The target is a NUDIX domain-containing protein from Pseudonocardiaceae. The site spans strands, loops and helical residues, mixing aromatic side chains with acidic ones.

Target sequence: MIGSIDVIANGIVCYDQSLLLSRRGGWDFWTLPGDSVKPGEPIEEALKRTLQTALRTPLHSHDLSSVVESMESADGRPNHELHFLFDVELDEPVQDNAGSDIETRWFWWGDIDSVDIRPSALANQVRDPAFEQRVWIPATCSVNEEAVRSG

The starting design is a helical minibinder of 78 residues: MDEKFSELMKELFQDIIDKLEELKKKNKSKGNKFLRKFFREIGKAWPKNKDKSFEERKDAALDVAEELREILLKLLEQ

Structure prediction before any mutation:
């Protein structure tokens, strides 16, 4: 049996030399704001849905930056994930949000190397994105080893 | 000294801004990726509270700005 692959829409939301990151309660690490794409949901609609919750402001624009494969979830558990990373522009700044379930916070790009961002595949693309014409960023491991089960 | 640094940075930033606009017209994704790299590298070179002197931070920022401009020029040639 082939296991499932999670499709996730994430936003790279930049403002005033800072990057917006999010974390669930109890985490001591950060990730890009985002959520799993629901069956039947267009990926850009998932992006708008999750960012409206996190930002409470309309998006000015969004453009696909890259599709990043990760063989683990943000908390380090094996999980086969495809992250559609979008560059997001806002018309206006948004404040940090310390919601009960999900916290968002702005991090200055000068400090970004000291911030624990997970999964590592996303952290790599945030810190040092590839400039090649490829959009696709494959995982370093084979897709068929940990995340796929033969049925 | 500070005035010379400010003038040099204005020239480098304006040249970078102009070329970044050109890059974004050709490839918005590359332009956005460059901008993130620019903020990260400049921010690393100019730490707010460090054991580095002002002159060391200035020299580091200038070296990084020139390197970033060279990267930007190469991206425009593609």
């Amino acid at each position: 049996m082939i296991g499932s692959i999670d499709v996730i829409a994430n936003g790279i939301v930049c403002y005033d030399q800072s990057l917006l990151l999010s974390r669930r309660g109890g985490w001591d690490f950060w990730t890009l704001p985002g959520d799993s794409v629901k069956p039947g949901e267009p990926i850009e609609e998932a992006l708008k849905r999750t960012l409206q919750t996190a930002l409470r402001t309309p998006l000015h624009s969004h453009d696909l930056s890259s599709v990043v494969e990760s063989m683990e979830s943000a908390d380090g558990r094996p999980n086969h994930e495809l992250h559609f990373l979008f560059d997001v522009e806002l018309d206006e700044p948004v404040q940090d949000n310390a919601g009960s379930d999900i916290e968002t916070r702005w991090f200055w790009w000068g400090d970004i190397d000291s911030v624990d961002i997970r999964p590592s595949a996303l952290a790599n693309q945030v810190r040092d994105p590839a400039f090649e014409q490829r959009v696709w960023i494959p995982a370093t491991c084979s897709v068929n080893e940990e995340a796929v089960r033969s049925g | 000294m500070d005035e010379k640094f400010s003038e040099l940075m204005k020239e480098l930033f304006q040249d970078i801004i102009d070329k970044l606009e050109e890059l974004k017209k050709k490839n918005k994704s590359k332009g956005n990726k460059f901008l993130r790299k620019f903020f990260r590298e400049i921010g690393k070179a100019w730490p707010k509270n460090k054991d580095k002197s002002f002159e060391e931070r200035k020299d580091a920022a200038l070296d990084v700005a020139e390197e970033l401009r060279e990267i930007l020029l190469k991206l425009l040639e593609q």

The binder's second helix supplies most of the contacts, meeting the target's aromatic W108, W109 and F131 and acidic D63, D87, D113 and D128. All structures and outcomes here are computed predictions, and no binding has been measured. Each round makes substitutions in the running best binder and is judged against it.

Round 1 changes S to V at position 29, K to F at 33, F to H at 39 and L to W at 75. S29 grazes the target, F39 meets target Q17 and W109, and K33 and L75 touch target F131. The set is predicted to be neutral. F33 keeps the lysine's packing without its backbone hydrogen bond, and W75 loses contact. A new hydrogen bond from H39 to target D16 may help compensate.

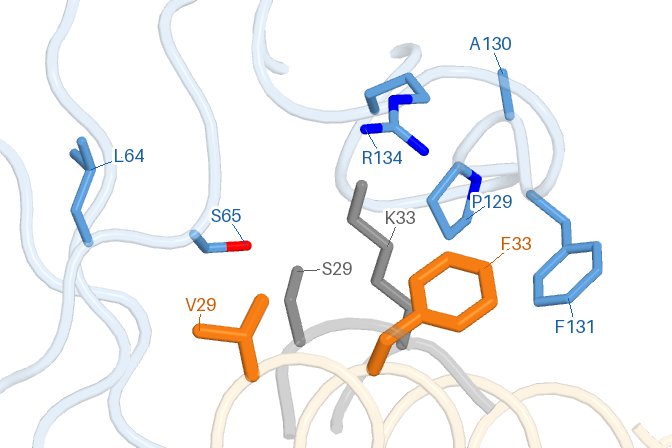
K to F at 33 and S to V at 29 near target F131 and S65, with old side chains gray, new ones orange and target residues blue. Each close-up shows one of several predicted models, with close polar atoms joined by dashes; some don't hold up in repeat predictions, and the text doesn't count them.

Round 2 tries K to R at position 28, K to L at 30, F to D at 39 and G to I at 43. K28 pairs with target D63 and F39 lies against target Q17 and W109, while K30 and G43 only skim the surface. The predicted effect is neutral. L30 reaches target F131 and I43 target W108, but lost polar contacts elsewhere may cancel these gains.

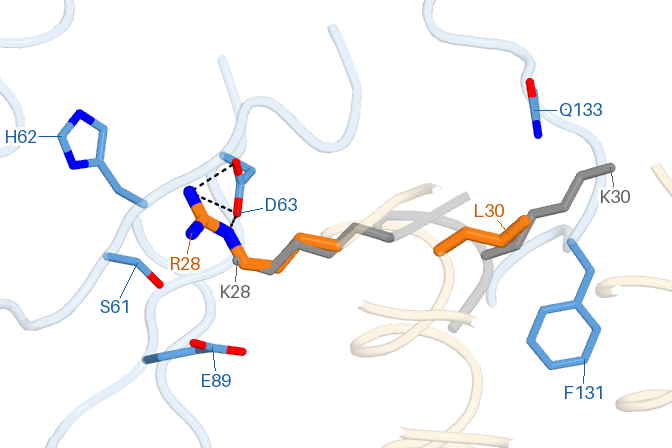
K to R at 28 and K to L at 30, with target D63, E89 and F131.

Round 3 substitutes two lysines beside target F131: K to L at position 30 and K to V at 33. This too comes out neutral in the prediction. Both new side chains touch the ring, but V33 gives up a hydrogen bond to the backbone of target A130, perhaps an even trade.

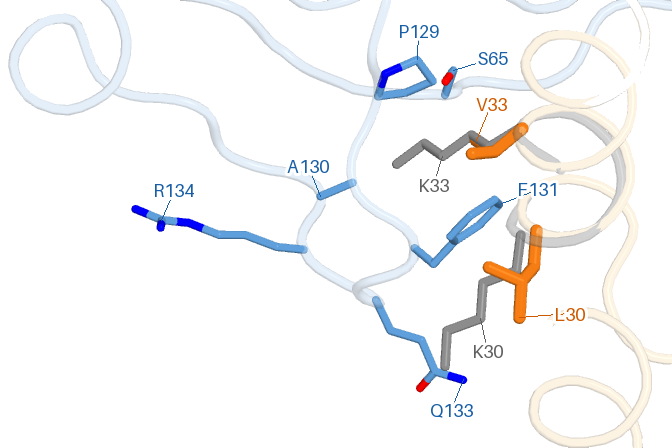
K to V at 33 and K to L at 30 around target P129, A130 and F131.

Round 4 changes R to S at position 36 and R to D at 40. R36 lies against target I12, C14 and W109 and forms a salt bridge with D87, while R40 pairs with target D113. The result is predicted to be severely deleterious, and the binder can no longer be placed reliably. Removing two positive charges from an acidic site and adding a negative one is a plausible cause.

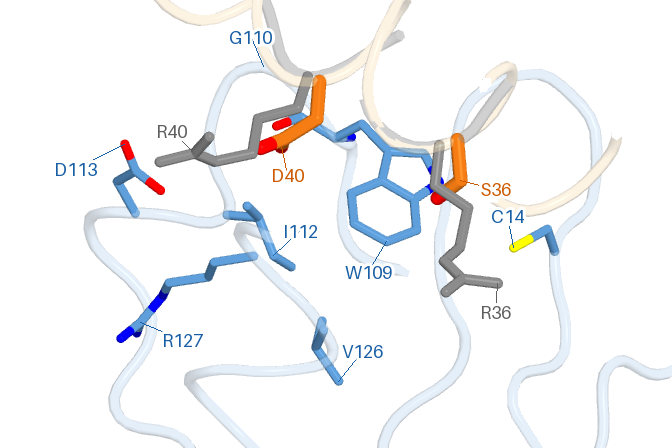
R to S at 36 and R to D at 40, laid onto the earlier pose near target C14, W109 and D113.

Round 5 combines K to L at position 30, which grazes target F131, with F to D at 39, which rests on target Q17 and W109. The pair is predicted to be beneficial and becomes the running best. L30 settles against the target ring, D39 keeps both neighbors, and binder R36 gains hydrogen bonds to the backbone of target Q125 and V126. Leucine suits an aromatic surface, though neither substitution is tested alone.

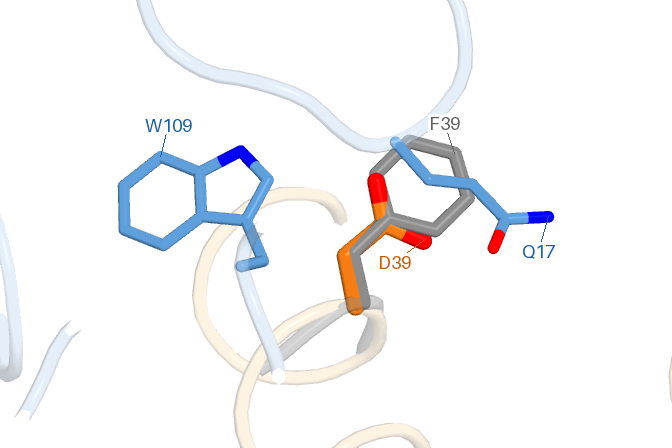
F to D at 39 beside target Q17 and W109.

Round 6 makes K to R at position 28, S to V at 29 and G to I at 43. K28 bridges target D63 and E89, and the other two make only glancing contact. The prediction is deleterious. V29 and I43 add packing, but R28 loses target E89 and binder D39 loses target W109. Isoleucine may crowd a spot that glycine leaves open.

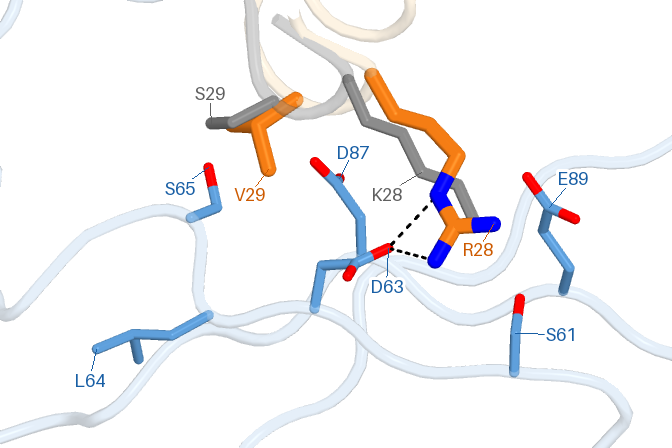
K to R at 28 and S to V at 29 near target D63, S65 and E89.

Round 7 brings K to R at position 10, S to V at 29, K to E at 48 and L to R at 62. Only K48, against target W108, has a firm contact beforehand. Together they are predicted to be neutral. V29 gains target S65 as E48 lets go, and the arginines stay out of the interface, which may explain why little changes.

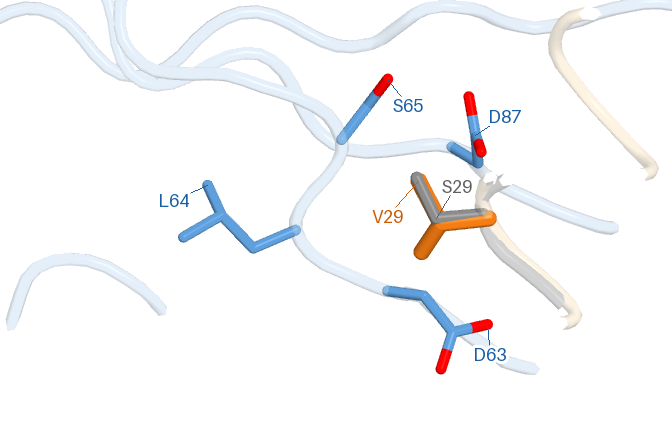
S to V at 29 alongside target L64, S65 and D87.

Round 8 changes R to Y at position 40, the partner of target D113, and G to I at 43, close to target W108. A deleterious effect is predicted. Y40 hydrogen-bonds to target D113, while I43 takes up target Q17 and W109 and binder D39 loses both. Crowding by isoleucine again seems possible.

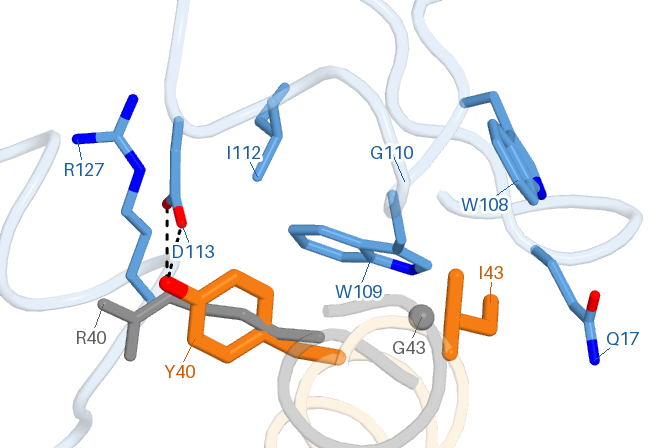
R to Y at 40 and G to I at 43 among target Q17, W109 and D113.

Round 9 tries K to R at position 28, S to V at 29 and R to Y at 40, replacing two salt-bridging residues and a lightly touching serine. This combination is predicted to be neutral. R28 still pairs with target D63, and Y40 spreads across target W109, I112, D113 and R127. Its ring and hydrogen bond appear able to stand in for the arginine's charge.

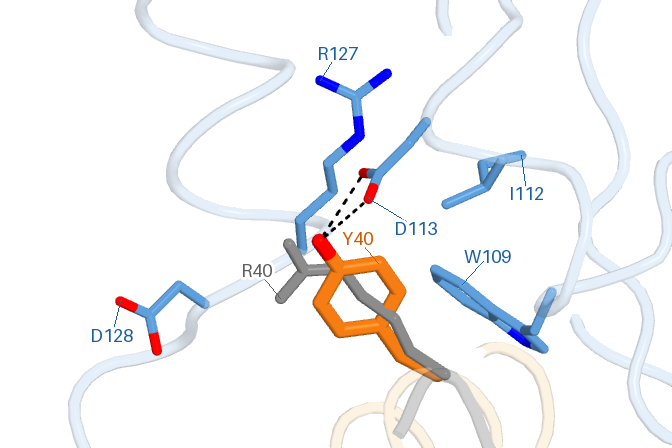
R to Y at 40 with target W109, I112, D113 and R127.

Round 10 changes F to L at position 34, R to I at 36 and D to Q at 39. The old residues touch target F131, the patch around D87, and Q17 and W109, respectively. The prediction is strongly deleterious. The binder shifts, I36 cannot form the salt bridge, and both L34 and L30 come away from target F131, so the damage probably has several sources.

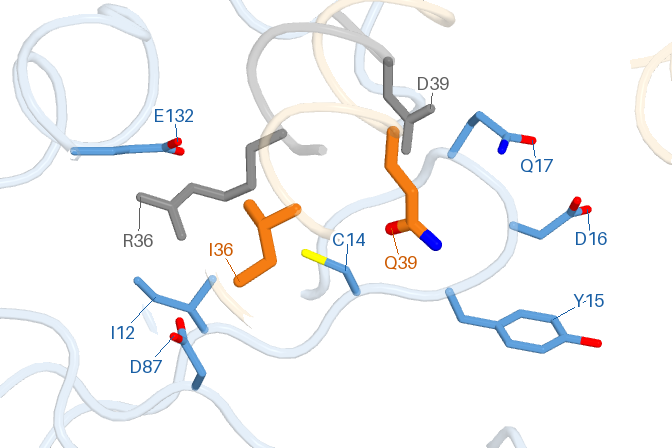
R to I at 36 and D to Q at 39 near target C14, Q17 and D87.

Round 11 puts R to H at position 36 with D to P at 39, both neighbors of target W109. These are predicted to be highly deleterious. H36 retains only target C14, suggesting that it lacks arginine's reach. P39 keeps its contacts, but proline may strain the helix.

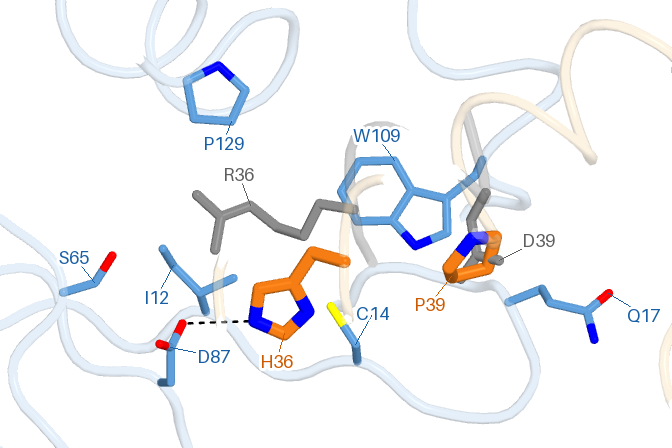
R to H at 36 and D to P at 39 with target C14, Q17, D87 and W109.

Round 12 makes F to M at position 34, K to Q at 37, K to M at 44 and Q to H at 78. F34 touches target F131, the lysines pair with target D128 and D113, and Q78 brushes target Q133. The predicted outcome is deleterious by a wide margin. M34 holds its contact, but both salt bridges vanish, a likely cost on this acidic surface.

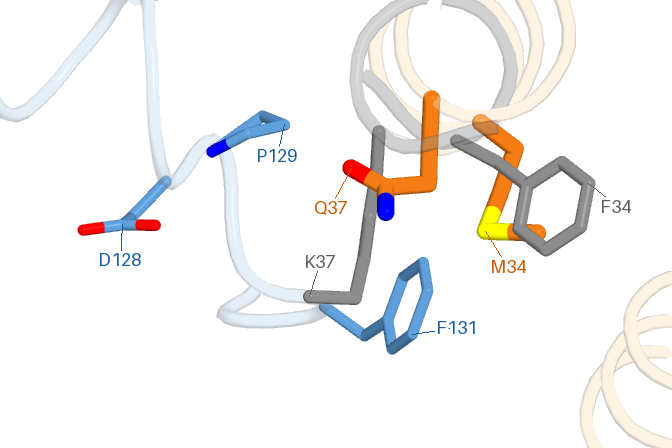
K to Q at 37 and F to M at 34 beside target D128, P129 and F131.

Round 13 changes K to N at position 37, D to I at 39 and L to V at 75. K37 and L75 both touch target F131, and D39 meets target Q17 and W109. The trio is predicted to be strongly deleterious. I39 keeps its neighbors, but binder positions 33, 37 and 75 all lose the target ring. That loss, along with the broken salt bridge to target D128, probably accounts for the drop.

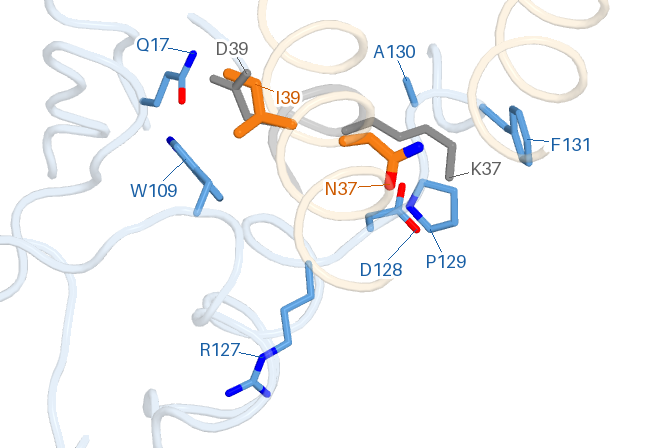
D to I at 39 and K to N at 37 near target Q17, W109, D128 and F131.

Round 14 pairs R to N at position 36, the partner of target D87, with I to K at 71, which touches target F131. Here the prediction is deleterious. K71 preserves its contact while N36 keeps only target W109, making the missing arginine the likelier cause.

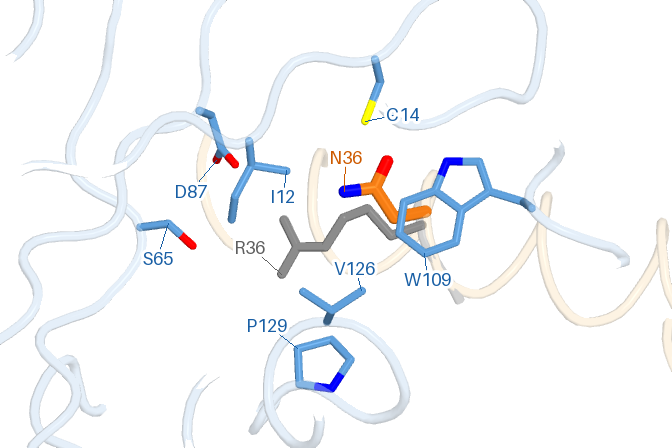
R to N at 36 among target I12, C14, D87 and W109.

Round 15 combines S to V at position 29, R to Y at 40, P to L at 47 and I to K at 71. S29 grazes the target and P47 has no lasting contact, while R40 and I71 meet target D113 and F131. Predicted to be beneficial, all four enter the running best. Y40 adds target W109, and L47 reaches target W108 and D111. Replacing proline may help both packing and helix shape, but its share is not isolated.

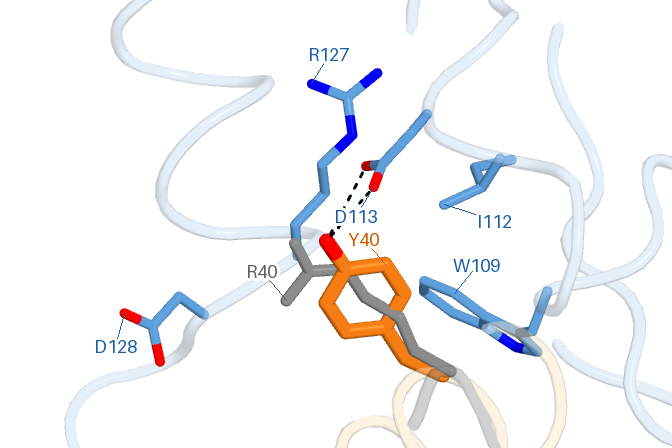
R to Y at 40 against target W109, I112, D113 and R127.

Round 16 changes F to Y at position 5, K to R at 28 and G to R at 31. Only K28 has steady contacts, with target S61, D63 and E89. The set is predicted to be beneficial and is carried forward. Y5 and binder W46 now meet target W108, while R28 gives up target E89 and R31 just reaches it. Fuller packing around the target tryptophan may explain the gain.

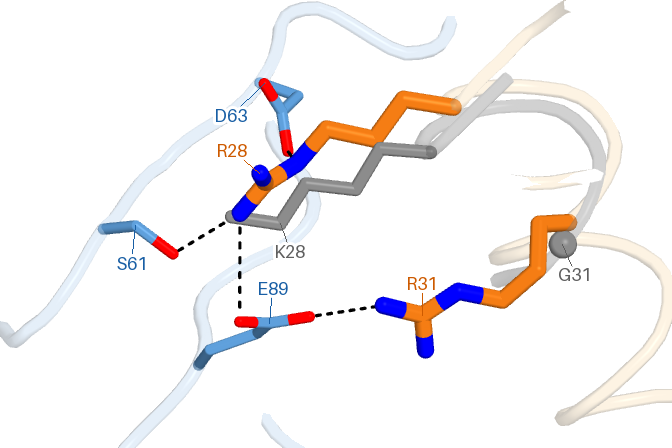
K to R at 28 and G to R at 31 with target S61, D63 and E89.

Round 17 tries R to M at position 28, L to K at 30, R to G at 36 and K to L at 71. The arginines pair with target D63 and D87, and the others touch target F131. The predicted effect is severely deleterious, leaving no dependable model of the complex. Losing both arginines is a likely reason, though there are no contacts to confirm it.

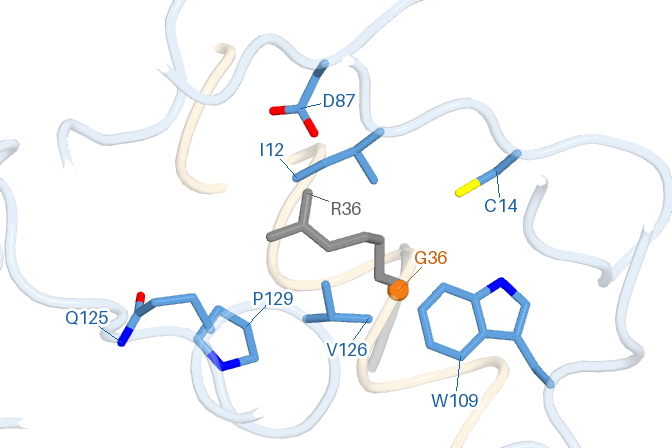
R to G at 36, laid onto the earlier pose beside target I12, C14, D87 and W109.

Round 18 makes Y to H at position 5, R to T at 36 and L to Y at 47. Y5 and L47 touch target W108, and R36 pairs with target D87. This is predicted to be strongly deleterious. Y47 stays on the tryptophan, but H5 loses contact and T36 keeps only target W109. Threonine probably lacks the length and charge to replace arginine.

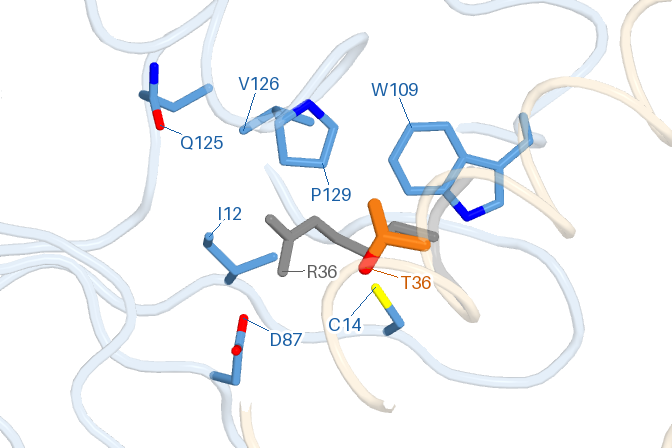
R to T at 36 near target I12, C14, D87 and W109.

The best design overall comes from round 16. It carries Y5, R28, V29, L30, R31, D39, Y40, L47 and K71, has a confidently modelled interface, and is predicted to be far better than the start.

Final sequence: MDEKYSELMKELFQDIIDKLEELKKKNRVLRNKFLRKFDYEIGKAWLKNKDKSFEERKDAALDVAEELREKLLKLLEQ

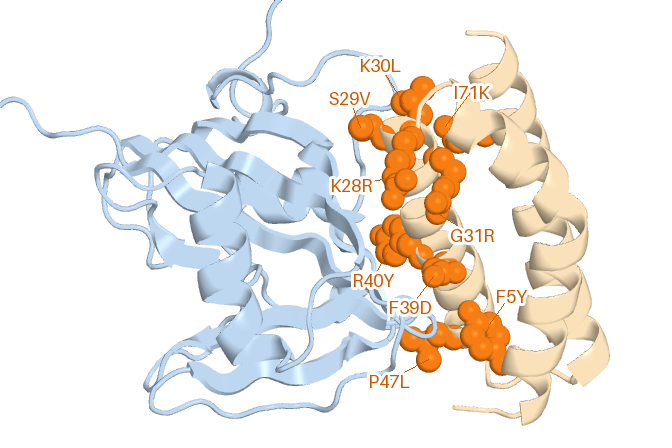
The final complex, with the target pale blue, the binder pale orange and substituted side chains as orange spheres.

Above all, the predictions favor arginine at binder position 36, long enough to lie along target I12, C14 and W109 while pairing with D87. Every variant that replaces it fares worse, although each also carries other substitutions. They also favor lysine at 37 for target D128 and a positive side chain at 28 for target D63. Position 40 accepts arginine or tyrosine, both of which combine packing with a polar contact to target D113.

The target's aromatic residues appear to want close cover: binder L30, K33, K37, K71 and L75 around target F131, and binder Y5, W46 and L47 around target W108. Aspartate at 39 sits well against target Q17 and W109. The substitutions to avoid, judging from these combinations, are shorter uncharged residues at 36 or 37, an acid at 40, proline at 39 and probably isoleucine at 43, where extra contacts never come with a predicted gain.